The target is amicyanin, from Alphaproteobacteria: MLSSAITAPVTAADSSQITIQSFAFSPQDITVPIGTTVTWTNRDQEIHQVVSATKTFRSAALDTGDAFSYAFTAAGTFQYTCTLHPHMTGTVHVVAKP

The starting nanobody, numbered sequentially along the chain: QVQLVESGGGSVQAGGSLRLSCAASGKISSDYIMGWFRQAPGKEREGVAALVIKIDYTYYADSVKGRFTVSLDNAKNTVYLQMNSLKPEDTALYYCAARKGYRGRYSDPKAYAYWGQGTQVTVSA

Structure prediction before any mutation:
């Protein structure tokens, strides 16, 4: 008897989460389809910011527990950082839907 | 080390405006957060506004959003709080505060190391 494993789609159902903790974005690099809303949540005791290198998105100052969401409607590679802690970097790769 | 001196308090009728000033004796570098706090009699000190200088971000308590504006004049080393459409519930002793660094909530008084003496704002009906 052949068992077929159902391969779960690797894409979130129009949402993905990034945690800001220990002066890092986790996951640091993600790939999502066009139309995905990505949410950053600050779990550090430090204030942080999410700002893209091209200024496509820019959050408020995020206190502990604050979140920032951005909907990606165009394909591309979006590098971002925390301006308050410039060594903190991350990347969102936005691809066409399969 | 920063010393802060507030001025500009006073009495106004409801609907009026006041501008508070906070002169700093030391240079306010880009790593500072400047805060305005207030304390009414019998109440705890509450955060009113804050300026995160490095990213030019301003926070306001919900009770003052749209009515109060915080700003910094680097040349004068002075932080301002413009208060418009004042209400009797805005009556309080107003404090300027400063902190260097980003640990702790920007509205938490315990995160701030430097404090002014306070300036009284009284709003009559």
């Amino acid at each position: 008897m052949l068992s077929s494993a159902i391969t779960a789609p690797v894409t979130a159902a129009d949402s993905s989460q990034i945690t800001i903790q220990s002066f890092a974005f986790s996951p640091q690099d993600i790939t999502v389809p066009i139309g995905t809303t990505v949410t950053w949540t600050n779990r550090d005791q430090e204030i942080h910011q999410v700002v893209s290198a091209t200024k496509t998105f820019r959050s408020a100052a995020l206190d502990t527990g604050d979140a920032f969401s951005y909907a990606f409607t165009a394909a591309g590679t979006f590098q971002y950082t925390c301006t308050l802690h410039p060594h903190m970097t991350g990347t969102v790769h936005v691809v066409a839907k399969p | 080390q920063v010393q802060l001196v507030e001025s500009g308090g006073g009495s106004v009728q409801a609907g009026g405006s006041l501008r508070l000033s906070c002169a700093a004796s030391g240079k306010i570098s880009s790593d500072y957060i400047m805060g305005w706090f207030r304390q009414a009699p019998g109440k705890e000190r509450e955060g009113v506004a804050a300026l995160v200088i490095k990213i030019d971000y301003t926070y306001y308590a919900d009770s003052v959003k749209g009515r109060f504006t915080v700003s910094l004049d680097n040349a004068k080393n002075t932080v301002y709080l413009q208060m418009n459409s004042l209400k009797p519930e805005d009556t309080a002793l107003y404090y300027c505060a400063a902190r260097k660094g980003y640990r702790g909530r920007y509205s938490d008084p315990k995160a701030y190391a430097y404090w002014g003496q306070g300036t009284q704002v009284t709003v009559s009906a």

All structures and binding effects here are computed, not measured.

The predicted effect of Y106P on binding is positive. In the binder's CDR3, Tyr106 lies against the target's Ile47, Ala61 and Asp63, with a backbone hydrogen bond to Asp63. Proline keeps only the Ile47 contact, and the nanobody shifts. Its Val52 gains contact with the target's Leu84, Lys54 with Thr83, and Tyr57 with Ile47. Tyr57 leaves Ala60, and backbone hydrogen bonds from binder Ile55 to Arg58 and binder Tyr102 to Ile47 disappear. A smaller, stiffer residue may let the loops settle into a better fit. This variant becomes the working design.

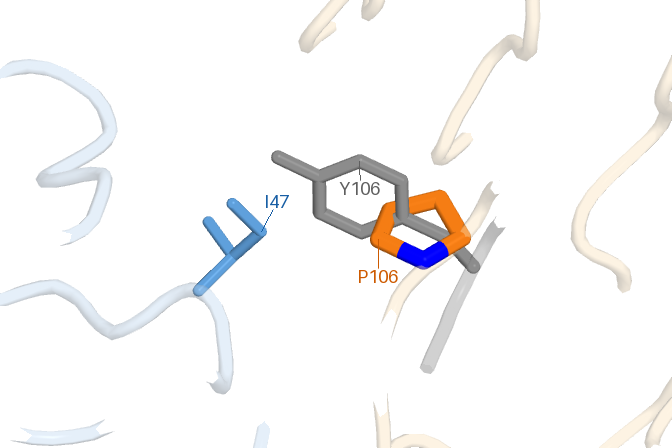
Y106P beside target Ile47, with the old binder laid onto the new pose, the old side chain gray, the new one orange and target residues blue. Here and below, any dashes link polar atoms that lie close in one sampled model; the text goes by what most predictions agree on, which may be fewer bonds.

Predicted affinity for the Y57R/Y102D/G104L variant goes down sharply. In the working design, CDR2's Tyr57 rests on the target's Ile47 and Ala61 and hydrogen-bonds to Asp63. In CDR3, Tyr102 covers the target's Leu84 and His85, while the backbones of Tyr102 and Gly104 bond to His85 and Glu46, respectively. The variant cannot be placed reliably. Swapping both rings for charges plausibly costs nonpolar contact, though crowding at 104 could matter too.

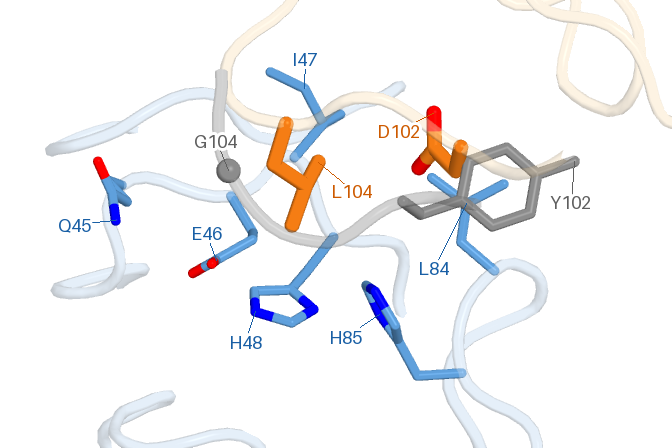
Y102D and G104L laid onto the earlier pose, near target Glu46, Ile47, Leu84 and His85.

Judged against the working design, the R103M/G104Y/P106L variant's modelled hold on the target is far looser. Binder Arg103 normally leans on the target's Phe23, and Pro106 on Ile47. Methionine and leucine could suit those greasy partners, yet no dependable binding position emerges. Losing both glycine's freedom and proline's constraint may reshape CDR3.

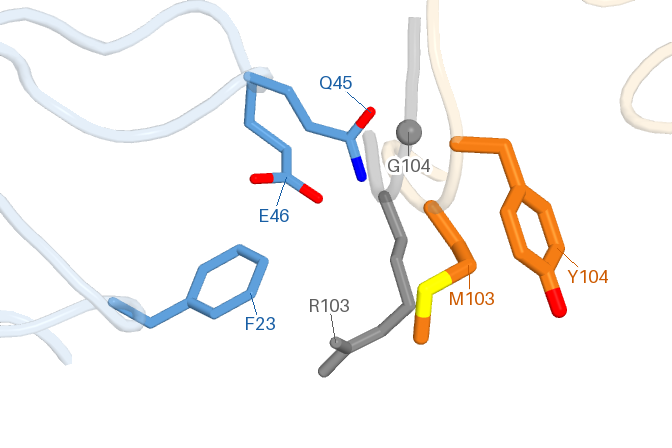
R103M and G104Y laid onto the earlier pose, near target Phe23, Gln45 and Glu46.

I55N/Y57I/G104A may render the binder much less potent at binding the target, the prediction suggests. CDR2's Ile55 sits on a largely nonpolar patch made of the target's Ala61, Thr83 and Leu84, a poor setting for asparagine's amide. Isoleucine at 57 cannot hydrogen-bond to Asp63 through its side chain, and alanine restricts the backbone at 104. Any of these could explain why the variant has no clear placement.

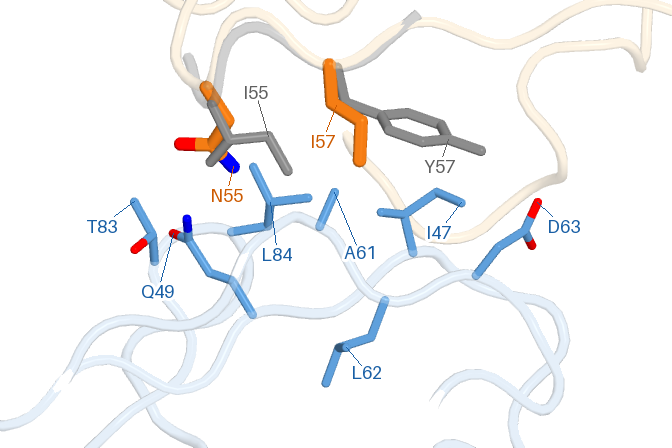
I55N and Y57I laid onto the earlier pose, near target Ile47, Ala61, Asp63, Thr83 and Leu84.

Next to the working design, the I55V/Y57N/R105N variant is expected to bind much worse. Binder Arg105 lies along the target's Gln45, hydrogen-bonds to its backbone and forms a salt bridge with Asp63. Asparagine has neither that reach nor that charge, and both CDR2 side chains shrink as well. The new contacts are uncertain, so the loss cannot be assigned to one site.

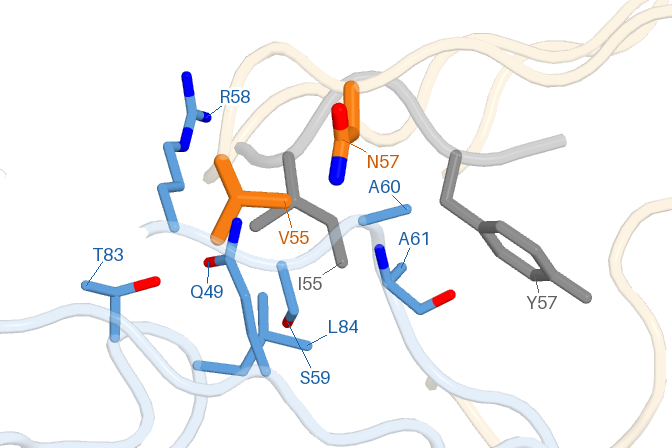
I55V and Y57N, with target Gln49, Ala61, Thr83 and Leu84 among the residues drawn.

The predicted grip of the S29D/I55L/R105H variant on the target tightens. Leu55 keeps isoleucine's contacts with the target's Ala61, Thr83 and Leu84 and adds Gln49, perhaps because it branches farther from the backbone. His105 stays against Gln45 and hydrogen-bonds to Asp63, giving up the salt bridge and the bond to Gln45's backbone. CDR1 position 29 has no lasting target contact as either residue. The individual contributions are unresolved, and all three changes enter the working design.

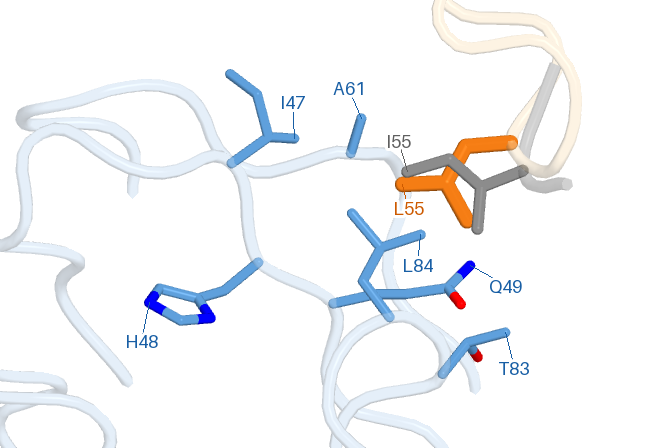
I55L near target Gln49, Ala61, Thr83 and Leu84.

The computed effect of R103I/H105Y/P106V on binding is strongly negative. These CDR3 positions face the target's Phe23, Gln45 and Asp63, and Ile47, respectively, but the variant finds no convincing fit. Isoleucine and valine branch close to the backbone and may disfavor the loop's shape, while tyrosine may be too long to reproduce histidine's bond to Asp63.

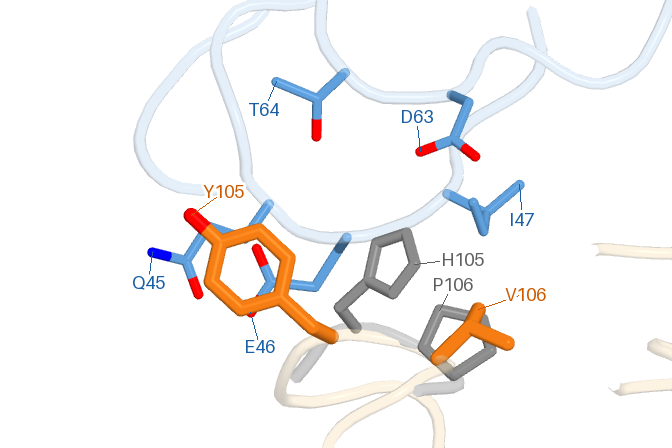
H105Y and P106V laid onto the earlier pose, near target Gln45, Ile47 and Asp63.

Predicted affinity for the L55R/Y57F/Y102G variant drops steeply. Arginine brings a charge to the patch that binder Leu55 covers, phenylalanine lacks the hydroxyl Tyr57 can offer the target's Asp63, and glycine removes the ring lying over Leu84 and His85. With both loops disturbed, the binding position becomes uncertain and no single cause stands out.

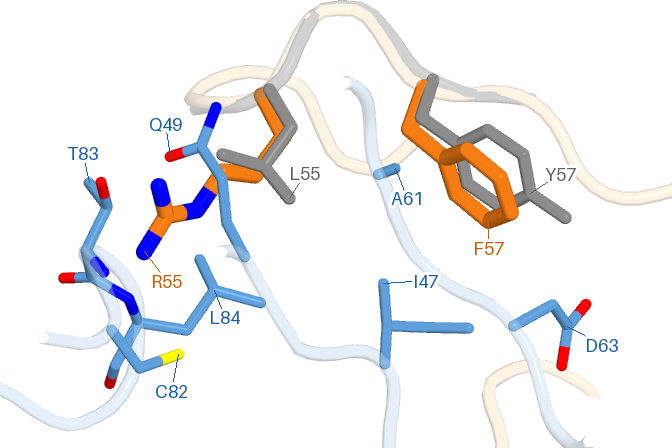
L55R and Y57F laid onto the earlier pose, near target Ile47, Gln49, Ala61, Asp63 and Leu84.

Judged against the working design, the L55V/Y57A/Y59V variant's predicted hold is looser. Val55 still meets the target's Gln49, Thr83 and Leu84 but loses Ala61. Ala57 only grazes Ala61, giving up Ile47 and the hydrogen bond to Asp63. Position 59, also in CDR2, stays peripheral: tyrosine brushes Asp63, and valine brushes Ile47 and Asp63. The smaller side chains seem to leave this surface underfilled, although the binder still docks without Tyr57.

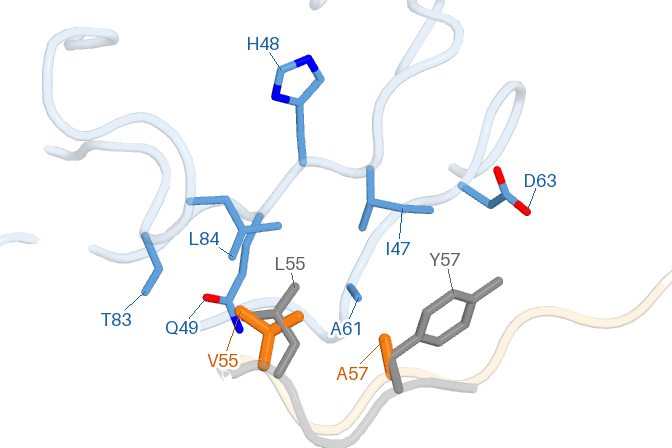
L55V and Y57A near target Ile47, Gln49, Ala61, Asp63 and Leu84.

Y57F/G104I/H105Y may leave the binder far less potent, going by the modelling. Binder Tyr57 and His105 both hydrogen-bond to the target's Asp63, and this variant alters both while adding bulk where Gly104's backbone meets Glu46. It has no trustworthy placement, possibly because these polar contacts help keep the loops aligned.

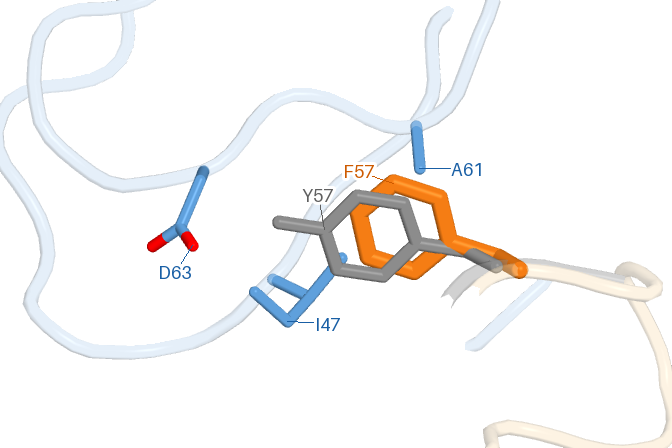
Y57F laid onto the earlier pose, near target Ile47, Ala61 and Asp63.

Next to the working design, the D56G/R103E/A111T variant is predicted to bind better. Glu103 rests on the target's Phe23 just as arginine does, which suggests that this contact depends more on the side chain's carbon stretch than on its charge. Positions 56 in CDR2 and 111 in CDR3 make no steady target contact before or after, while binder Tyr57 now also presses against Asp63. These small differences do not clearly explain the gain. All three changes carry into the working design.

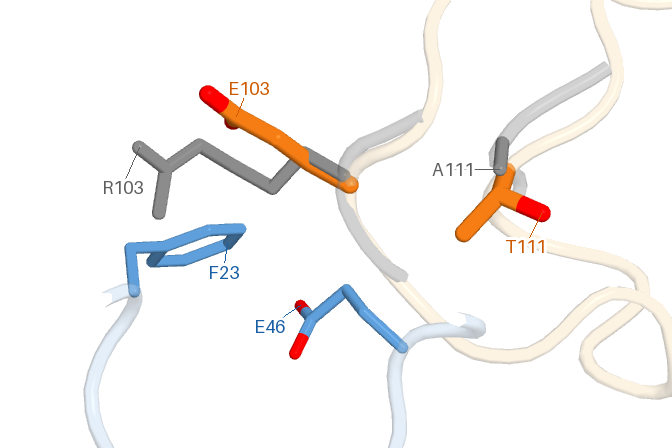
R103E and A111T, with target Phe23 and Glu46.

The modelled grip of the Y57F/Y102I/G104T variant loosens greatly, and its position on the target is unclear. Phenylalanine preserves the binder's ring at 57 but cannot keep the side-chain bond to the target's Asp63. Isoleucine replaces the flat surface over Leu84 and His85, and threonine adds a branch at 104. Even the conservative-looking Y57F cannot be judged separately here.

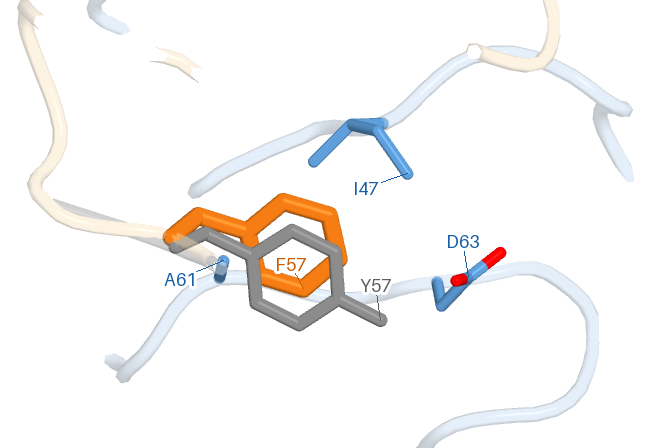
Y57F laid onto the earlier pose, beside target Ile47, Ala61 and Asp63.

The expected effect of L55Q/Y102D/P106R on binding is heavily negative. Binder Leu55 and Tyr102 both touch the target's Leu84, and Pro106 touches Ile47. Each replacement puts a polar or charged group next to a hydrocarbon side chain, where it could shed water without finding a bonding partner. That may be why no credible complex forms.

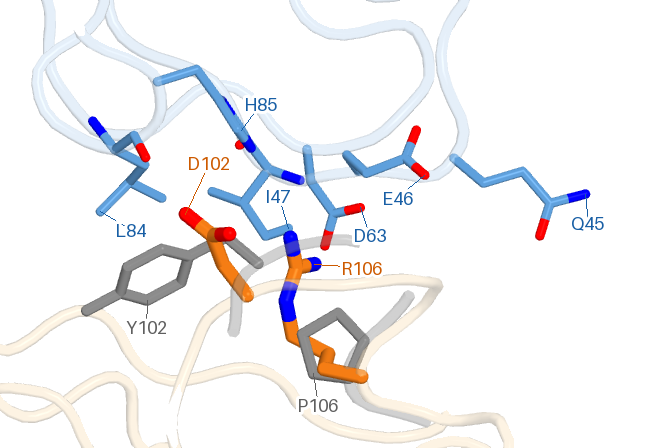
Y102D and P106R laid onto the earlier pose, near target Ile47, Asp63, Leu84 and His85.

Predicted affinity for the V52Y/E103D/G104F variant falls a long way. CDR2's Val52 only skims the target's Ile47 and Leu84, but that need not mean there is room for tyrosine. Aspartate shortens the side chain facing Phe23, and phenylalanine adds a large ring at the Glu46 backbone contact. Crowding is plausible, though the variant's placement is too doubtful to show it.

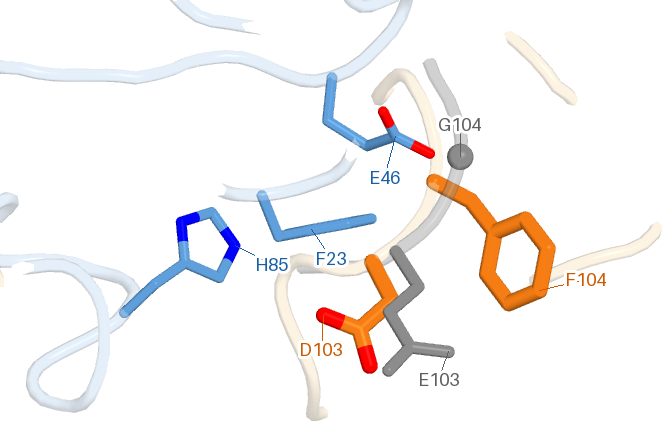
E103D and G104F near target Phe23, Glu46 and His85.

Judged against the working design, the K54F/Y57L/Y102W variant's computed hold is much looser. CDR2's Lys54 lies along the target's Thr83 and Leu84, where a rigid ring may fit less easily. Leucine at 57 has no hydroxyl for Asp63, and tryptophan enlarges the ring beside His85. No reliable fit results, so greasier side chains are not automatically an advantage here.

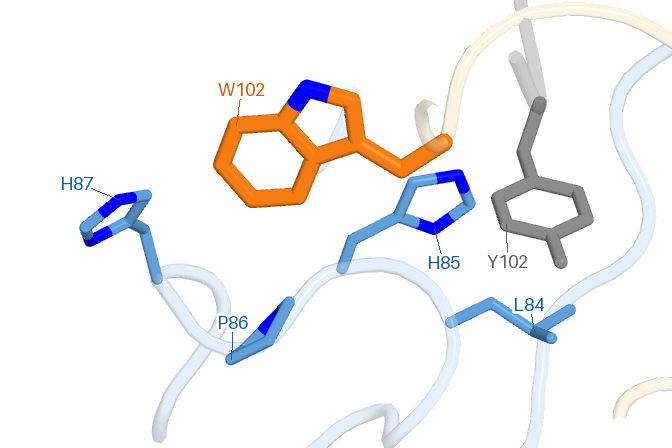
Y102W near target Leu84, His85, Pro86 and His87.

Y102R may render the binder far less potent than the working design, according to the prediction. Arginine still touches the target's Leu84, keeps the backbone hydrogen bond to His85 and even adds a bond to Leu84's backbone. What it loses is tyrosine's close fit against His85. Since this change comes alone, the loss belongs to position 102, and it suggests that the new hydrogen bond cannot make up for the ring.

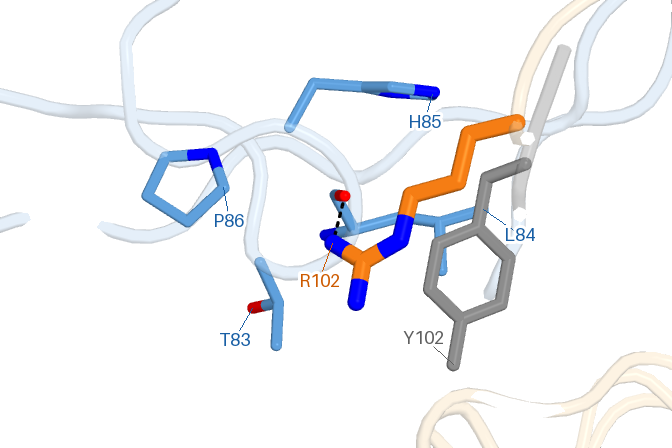
Y102R near target Thr83, Leu84, His85 and Pro86.

The best design overall combines S29D/I55L/D56G/R103E/R105H/Y106P/A111T. It is predicted to bind far better than the start, with moderate confidence in the modelled interface.

Its sequence is: QVQLVESGGGSVQAGGSLRLSCAASGKIDSDYIMGWFRQAPGKEREGVAALVIKLGYTYYADSVKGRFTVSLDNAKNTVYLQMNSLKPEDTALYYCAARKGYEGHPSDPKTYAYWGQGTQVTVSA

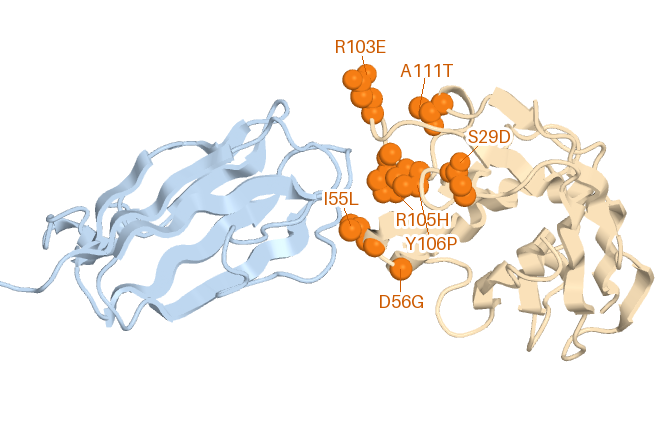
The whole final complex, with the target pale blue, the binder pale orange and side chains that differ from the start as orange spheres.

The predictions favor a binder that covers the target's Ile47, Ala61 and Leu84 with fitted nonpolar surfaces and supplies hydrogen bonds to Asp63, Glu46 and His85. In CDR2, that means leucine at 55 spanning Gln49, Ala61, Thr83 and Leu84, with Lys54 alongside. At 57 it means tyrosine, which offers both a ring for Ile47 and a hydroxyl for Asp63.

In CDR3, they favor tyrosine at 102 against Leu84 and His85, a fairly long side chain such as glutamate at 103 on Phe23, and glycine at 104 for the backbone bond to Glu46. Histidine at 105 suits Gln45 and Asp63, and proline at 106 suits Ile47. The preferences at 102 and 106 have the most direct support, since the rest come from combined changes.

The predictions argue against replacing Tyr102, shrinking 55 and 57 together, or putting polar side chains at 55. Every variant that replaces Tyr57 or Gly104 is also predicted to bind worse, so both are best left in place, although neither is tested alone.